Student: How does a nanobody grip a surface crowded with acidic side chains, yet broken by hydrophobic patches and the occasional lysine? The target is a 3-hydroxyacyl-CoA dehydrogenase from Bacteroidota.

Target sequence: MNIAAKGQPNQIEELRALISNHPILPFKINEIDSYDIIFDLDFDDTPEQIQHYIDLKGKLIVVGAVKVQLEEILAEVGTMPSSTIIGMNALPTFINRSLMECCALNEYDVAIANEKLKAIGIETRFVASRVGLVTPRIVCMIINEAYFTVQEGTASREDIDLGMKLGTAYPKGPFEWSQEIGLEHVYETLEALYQDTKDERYKICPLLKTEYLKGFISPAP

Starting nanobody: QVQLVESGGGLVQAGGTLKLSCAASGSIRFFRYMAWYRQAPGKQRELVASISRFGSTDYADSVKGRFTISKDNAENTLYLRMNSLKPEDTAVYYCKAARYGDGERLDYWGQGTQVTVSS

Folding the sequences together gives this model.
Amino acid sequence: MNIAAKGQPNQIEELRALISNHPILPFKINEIDSYDIIFDLDFDDTPEQIQHYIDLKGKLIVVGAVKVQLEEILAEVGTMPSSTIIGMNALPTFINRSLMECCALNEYDVAIANEKLKAIGIETRFVASRVGLVTPRIVCMIINEAYFTVQEGTASREDIDLGMKLGTAYPKGPFEWSQEIGLEHVYETLEALYQDTKDERYKICPLLKTEYLKGFISPAP
Amino acid sequence: QVQLVESGGGLVQAGGTLKLSCAASGSIRFFRYMAWYRQAPGKQRELVASISRFGSTDYADSVKGRFTISKDNAENTLYLRMNSLKPEDTAVYYCKAARYGDGERLDYWGQGTQVTVSS
């Protein structure tokens, strides 16, 4: 079984750790027909990659689909895929977990994906195919609330992280988790949620937005 | 490689309106960040307006309420509509875009378009 992956270095490292007893080939477009399972871990950032997968046959393609809805991407293509394509939570920190959070177009794809992923040691949990899925939606909202707490002057980042870890046994403080996920992913997930729902609950903290925008400040050429 | 080409600059009287365009040679739909910068002679380049991948905008204080950034994903074009132009808006205006490619962030700059606002 030939398994290939593409994504950011930290995403690839997490996947290698999760399925350490199976070789993971670097993804190469000119070898795409040789792969049985493809992990496109940064698909959320490059969803035009769907064009490479739509006509593949007999494969499992697992794509990061937190910021995009898989159905929306496929509707733009206008054709159902010839292989099984499923979404996953591939945000950094969420890949090397005992359960992989996934979504699928239909129950047939769930059944195929469960069989193939279990064969390589991945346990899955399927949720509705919505922007944000479940875990990234909730974690990003907690991070957003932590930013509001700092902006209001209630506590420092350090005190909030300490309080969440020690006071509630949370696995990571929201600011340290935000840095490990990448602030750009947190911001973009929240923005995608707002665009998908138009719900004011996803209003992004101005401090968080400011820090996100600072990531694009670079010297002029 | 994506190329960005600005157009729509020119000479305009104070109080006037201009619309700048930035045409991209490739798809802009999934660019993480697009922006307009400007540089007046002898000054540092400054951010004028930005638009995120999902359409959230930000503006420099000096242009709020007068300028509007937008993009058209179907035409792969970024826009800056400039109303109520002032002589201090005189500058070369640059288009910037950022995206991920092959696991790294890639920044692209256009060559610029001159805007001159006369009194």
């Amino acid at each position: 079984m030939n398994i290939a992956a593409k994504g950011q270095p930290n995403q690839i490292e997490e996947l290698r750790a999760l399925i350490s007893n199976h070789p993971i080939l670097p993804f190469k477009i000119n070898e795409i027909d040789s792969y049985d399972i493809i992990f496109d871990l940064d698909f959320d950032d490059t969803p035009e990659q769907i064009q490479h997968y739509i006509d593949l046959k007999g494969k499992l393609i697992v794509v990061g689909a937190v910021k995009v809805q898989l159905e929306e991407i496929l509707a733009e293509v206008g054709t159902m895929p010839s292989s099984t394509i499923i979404g996953m939570n591939a945000l950094p920190t969420f890949i090397n977990r005992s359960l992989m959070e996934c979504c699928a177009l239909n129950e047939y794809d769930v059944a195929i994906a469960n069989e193939k992923l279990k064969a390589i040691g991945i346990e899955t949990r399927f949720v509705a195919s919505r922007v944000g899925l479940v875990t990234p939606r909730i974690v990003c909202m907690i991070i957003n609330e932590a930013y509001f707490t700092v902006q209001e002057g209630t506590a420092s980042r350090e005190d909030i992280d300490l309080g969440m870890k020690l006071g509630t046994a949370y696995p990571k403080g929201p600011f340290e988790w935000s840095q490990e996920i990448g602030l750009e992913h947190v911001y973009e997930t929240l923005e995608a949620l707002y665009q998908d729902t138009k719900d004011e609950r996803y209003k992004i903290c101005p401090l968080l937005k400011t820090e996100y925008l600072k990531g694009f400040i670079s010297p002029a050429p | 490689q994506v190329q960005l080409v600005e157009s729509g600059g020119g000479l305009v009287q104070a109080g006037g309106t201009l619309k700048l365009s930035c045409a991209a040679s490739g798809s802009i739909r999934f660019f993480r960040y697009m922006a307009w910068y400007r540089q007046a002679p002898g000054k540092q380049r400054e951010l004028v307006a930005s638009i995120s991948r999902f359409g959230s905008t930000d503006y420099a204080d000096s242009v709020k309420g007068r300028f509007t950034i937008s993009k058209d994903n179907a035409e792969n074009t970024l826009y800056l509509r400039m109303n109520s132009l002032k002589p201090e808006d005189t500058a070369v205006y640059y288009c910037k875009a950022a995206r991920y490619g092959d696991g790294e962030r890639l920044d692209y700059w256009g060559q610029g378009t001159q805007v001159t606002v006369s009194s």

Tutor: It has to balance charge pairing against shape. Every structure here, and every gain or loss of binding, comes from computation rather than measurement. Residues are numbered sequentially along each chain, not by an antibody scheme.

Student: The binder's F30 rests on target P47, Y33 on F216, and S56 hydrogen-bonds to Y187 and E191. True or false: F30->G, Y33->T and S56->L together strengthen binding.

Tutor: False; predicted binding is far weaker, with no reliable pose. Losing two aromatic rings and a hydroxyl could each contribute.

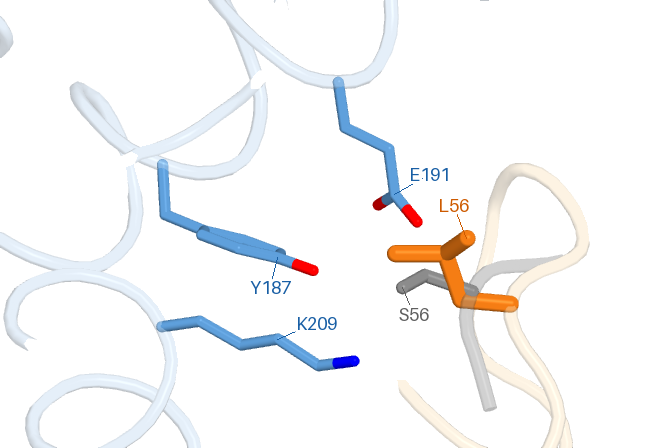
S56->L near target Y187, E191 and K209, with the old side chain gray, the new orange and the target blue. Here and below, any dashes link polar atoms that lie close in one sampled model; only those that persist from model to model count as bonds in the text.

Student: The binder's G101, in CDR3, has no consistent partner. Would G101->K loosen the grip?

Tutor: No, the predicted grip tightens, making this candidate the current lead. The lysine lies against target T46. It forms no salt bridge, but its charge may suit the acidic surroundings.

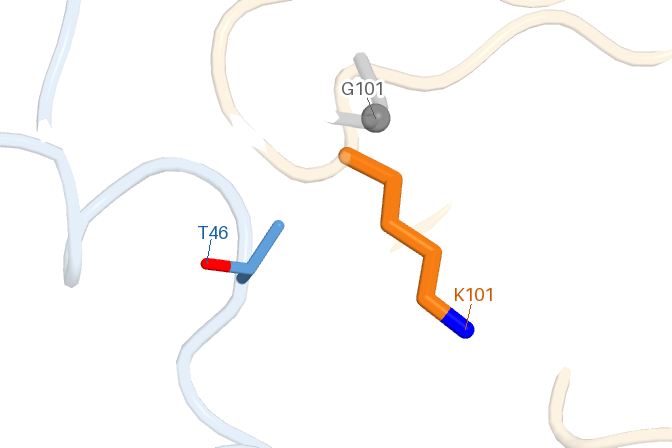
G101->K beside target T46.

Student: The binder's R32 pairs with target D45 and E188, Y33 touches F216, and R53 bonds to D44's backbone. Would R32->Q, Y33->V and R53->F strengthen binding?

Tutor: No, the modelled grip is much weaker, and no convincing pose emerges. Stripping two positive charges from an acidic interface is a plausible cause, though the ring is gone too.

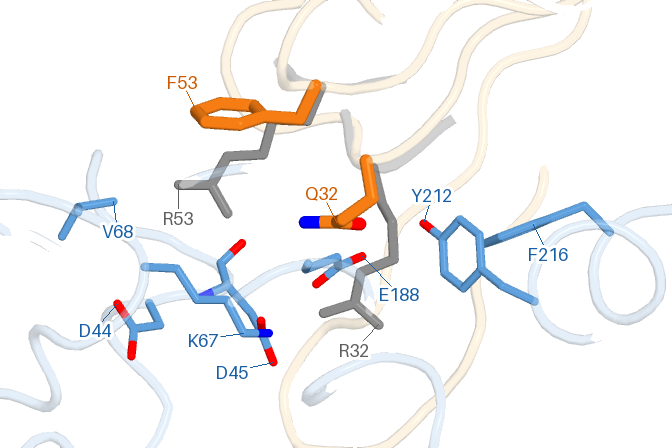
R32->Q and R53->F, overlaid on the lead's pose, near target D44, D45 and E188.

Student: Binder R32 has those salt bridges, while Y100 leans on target D45. True or false: R32->A with Y100->R strengthens binding.

Tutor: True, predicted binding improves greatly, and this becomes the current lead. R100 takes over the bridges to target D45 and E188 and packs against E184, while A32 still touches F216. CDR3 may deliver the charge better than CDR1, though neither edit is tested alone.

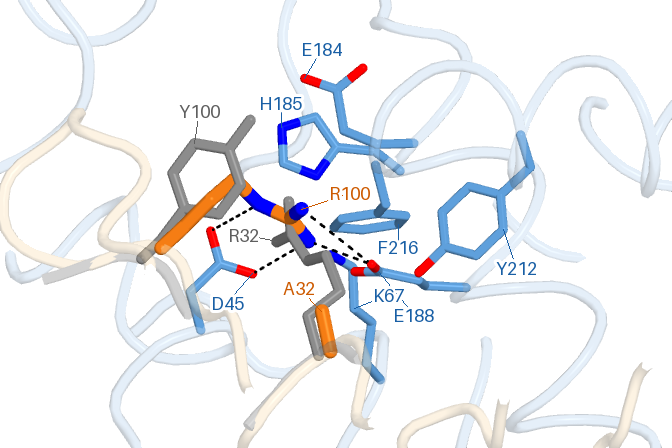
R32->A and Y100->R among target D45, E184, E188 and F216.

Student: Binder Y33 now covers target L213 and F216, and S56 bonds to E191 and K209. Would Y33->I with S56->H loosen the grip?

Tutor: Yes, it is expected to loosen. H56 contacts target E191 and Y194 but drops the bond to K209. I33 keeps F216 without L213, suggesting that tyrosine's reach matters.

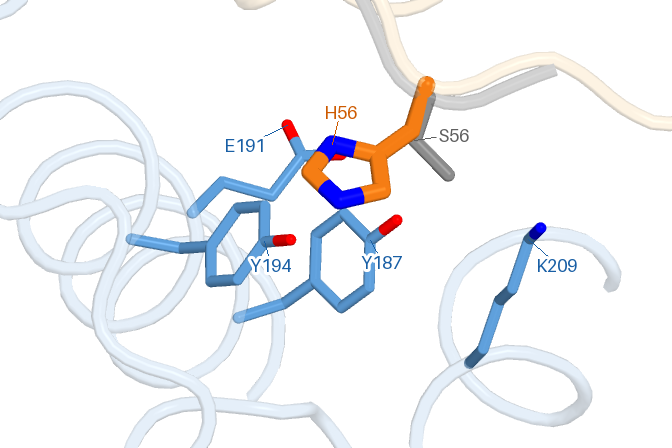
S56->H near target E191, Y194 and K209.

Student: Binder S52 and S56 both bond to target E191, and R100 bridges D45 and E188. Would S52->G, S56->Y and R100->L strengthen the hold?

Tutor: No, the predicted hold is far weaker, with no dependable pose. Glycine has no hydroxyl and leucine cannot pair with acids, so two polar anchors probably go at once.

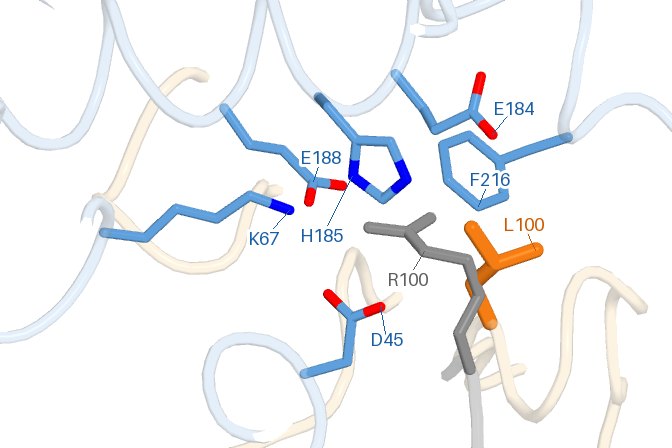
R100->L, overlaid on the lead's pose, near target D45, E184 and E188.

Student: Binder D58 touches target L213, while R99 pairs with E48 and bonds to D45's backbone. True or false: D58->W with R99->H strengthens binding.

Tutor: False; computed binding weakens. W58 still meets L213, but H99 only grazes its neighbors, probably because histidine is shorter and mostly uncharged.

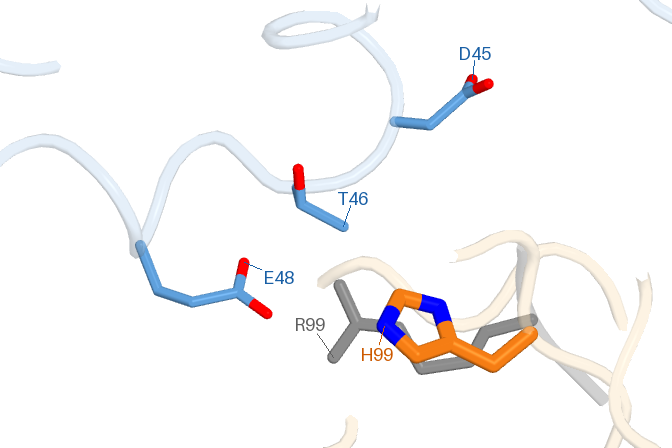
R99->H near target D45, T46 and E48.

Student: Binder F30 sits on target P47. Would F30->Y cost any grip?

Tutor: No, the predicted grip stays about the same, and the lead is unchanged. Tyrosine covers the proline too, so the ring seems to be what counts.

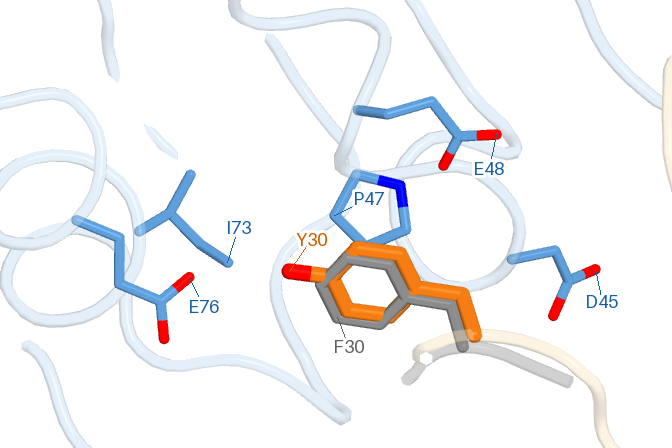
F30->Y beside target P47.

Student: Binder A98 touches target F216, and R100 pairs with D45 and E188. Would A98->M with R100->N strengthen the hold?

Tutor: No, it weakens greatly in the prediction. N100 touches D45 without either salt bridge. M98 keeps F216, but binder R105 loses it, perhaps through crowding.

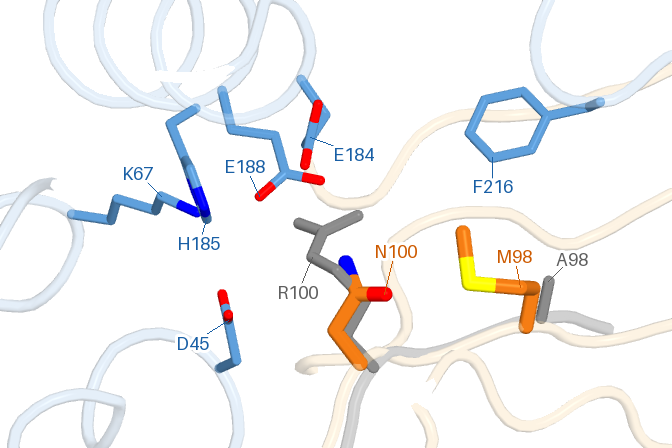
R100->N and A98->M near target D45, E188 and F216.

Student: Binder F30 rests on target P47, S52 bonds to E191, and F54 lies over E191, A192 and Q195. True or false: F30->Y, S52->T and F54->G strengthen binding.

Tutor: True, modelled binding improves, giving a new current lead. T52 keeps the E191 bond and adds packing on target Y187, while G54's backbone bonds to E191 and Q195. Since F30->Y alone changes little, the gain probably comes from CDR2 nestling against this helix.

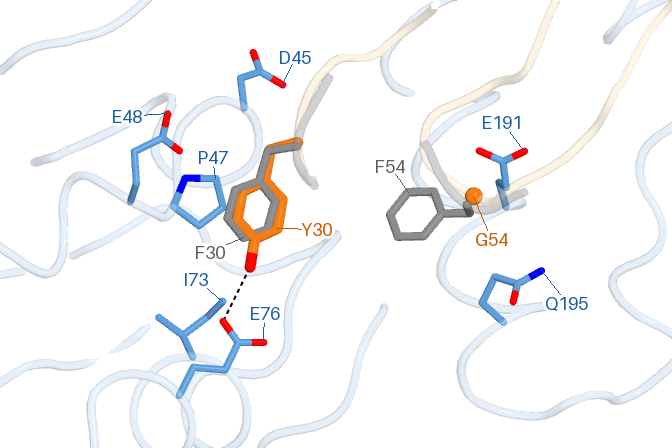
F30->Y and F54->G near target P47, E191 and Q195.

Student: Binder A32 touches target F216, while S56 and T57's backbone bond to K209. Would A32->K, S56->G and T57->N loosen the grip?

Tutor: Yes, the predicted grip slackens. N57 keeps its backbone bond, but G56 loses its hold on K209. K32 pairs with target D45 and E188 while R100 trades D45 for E184, so the two positive charges may compete.

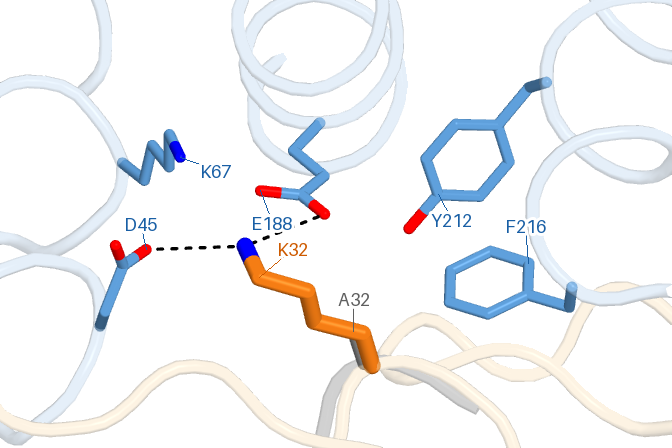
A32->K near target D45, K67, E188 and F216.

Student: Binder R99 pairs with target E48, and R100 with D45 and E188. R105 bonds to the backbone of G215 and S218 and packs on F216 and A220. Would R99->E, R100->Y and R105->V strengthen binding?

Tutor: No, computed binding falls sharply, leaving no trustworthy pose. CDR3 loses three arginines and gains an acid, which likely repels this surface.

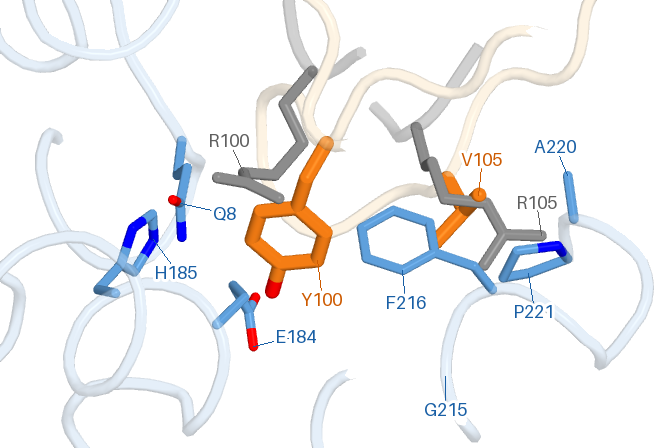
R100->Y and R105->V, overlaid on the lead's pose, near target E184, G215, F216 and A220.

Student: Binder D58 lies against target L213. True or false: D58->N strengthens binding.

Tutor: False; predicted binding is essentially unchanged, so the lead stays. The similarly sized asparagine makes the same contact, suggesting that charge matters little here.

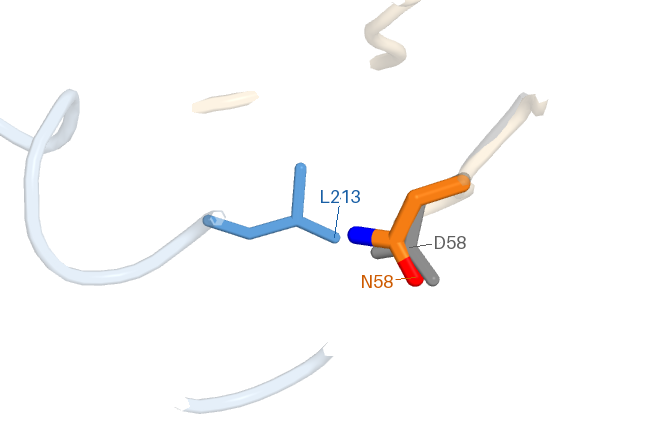
D58->N beside target L213.

Student: Binder S50 only brushes target L213, and G103 brushes Q8, P9 and D42. Would S50->Q with G103->D loosen the grip?

Tutor: Yes, the modelled grip is far looser. Neither new side chain finds a lasting partner, and the binder shifts, losing contacts with target K209, L213 and F216. Added bulk or negative charge could be responsible.

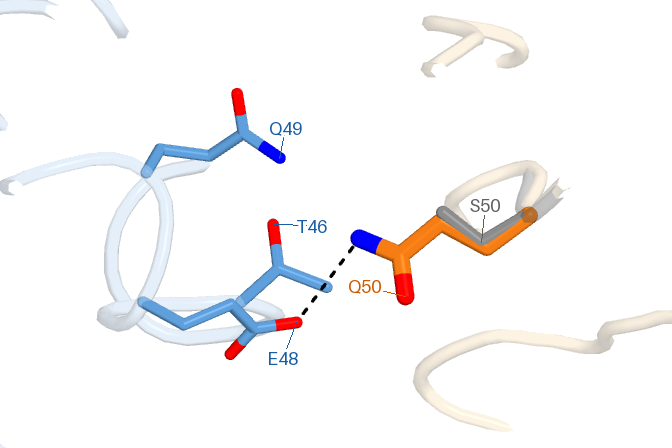
S50->Q, with the old binder overlaid on the new pose, near target T46, E48 and Q49.

Student: Binder Y30 covers target P47, Y33 covers L213 and F216, and G103 skims Q8, P9 and D42. Would Y30->E, Y33->L and G103->F strengthen the hold?

Tutor: No, it is predicted to be much weaker. L33 keeps only F216, and F103 finds no stable partner. E30 sits near target E48, which loses its bridge to binder R99, so repulsion probably contributes.

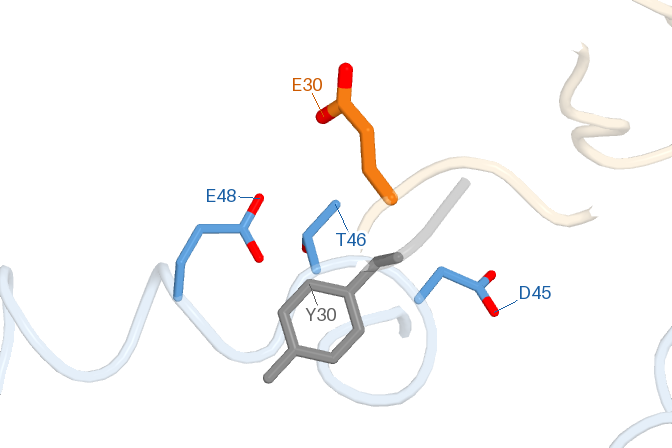
Y30->E, with the old binder overlaid on the new pose, near target D45, T46 and E48.

Student: Binder R53 bonds to the backbone of target D44. True or false: R53->Y strengthens binding.

Tutor: False; computed binding drops. Tyrosine loses that bond and merely grazes target E191. Arginine's long, positive side chain apparently suits this acidic loop better.

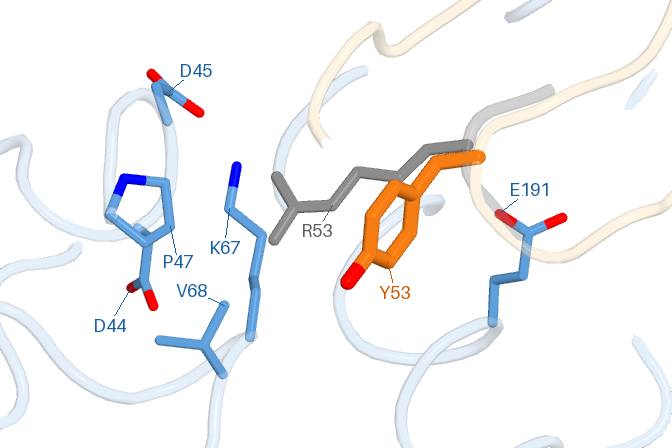
R53->Y near target D44, D45 and E191.

Student: Binder A32 touches target F216, T52 contacts Y187 and E191, and G54's backbone bonds to E191 and Q195. Would A32->L, T52->S and G54->S loosen the grip?

Tutor: Yes, the predicted loss is large. L32 keeps F216 and both serines bond to E191, but the Y187 packing and position 54's backbone bonds disappear. Binder Y33 also loses L213, and T57 loses K209, suggesting that the loops seat less well.

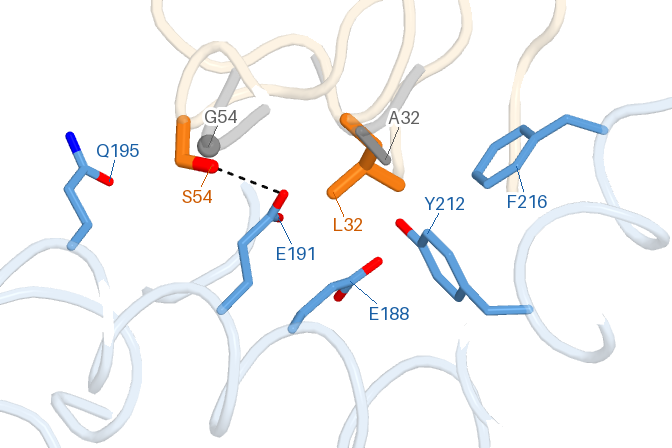
G54->S and A32->L near target E191, Q195 and F216.

Student: Which design comes out best overall?

Tutor: The current lead, carrying F30->Y, R32->A, S52->T, F54->G, Y100->R and G101->K. It is predicted to bind far better than the start, with a confidently modelled interface.

Final nanobody: QVQLVESGGGLVQAGGTLKLSCAASGSIRYFAYMAWYRQAPGKQRELVASITRGGSTDYADSVKGRFTISKDNAENTLYLRMNSLKPEDTAVYYCKAARRKDGERLDYWGQGTQVTVSS

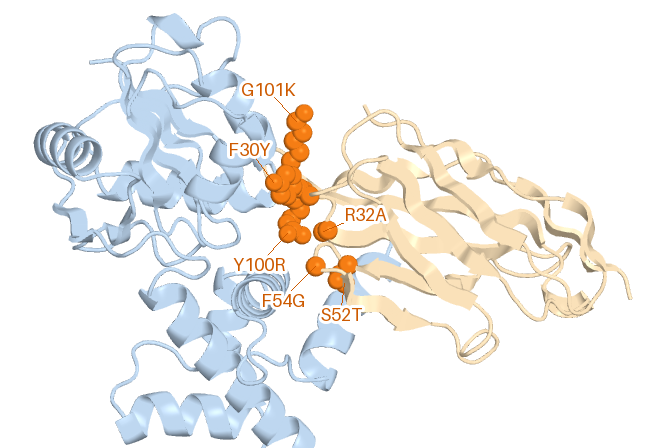
The final complex, with the target pale blue, the binder pale orange and side chains that differ from the start as orange spheres.

Student: So what does this target want from a binder?

Tutor: The predictions favor a positively charged CDR3: R99 for target E48, R100 for D45 and E188, K101 against T46, and R105 along the backbone around F216. In CDR1, they favor an aromatic ring at 30 over target P47, alanine at 32, and Y33 spanning L213 and F216. In CDR2, they favor R53 reaching target D44 and small residues that hydrogen-bond to the helices: T52 and G54 at E191, and S56 at K209. Position 58 accepts aspartate or asparagine.

They disfavor removing those arginines, putting acids near target E48, adding a second positive charge at 32 alongside R100, and enlarging positions 50, 98 or 103. Most of these preferences come from combined edits, so each residue's share remains an inference.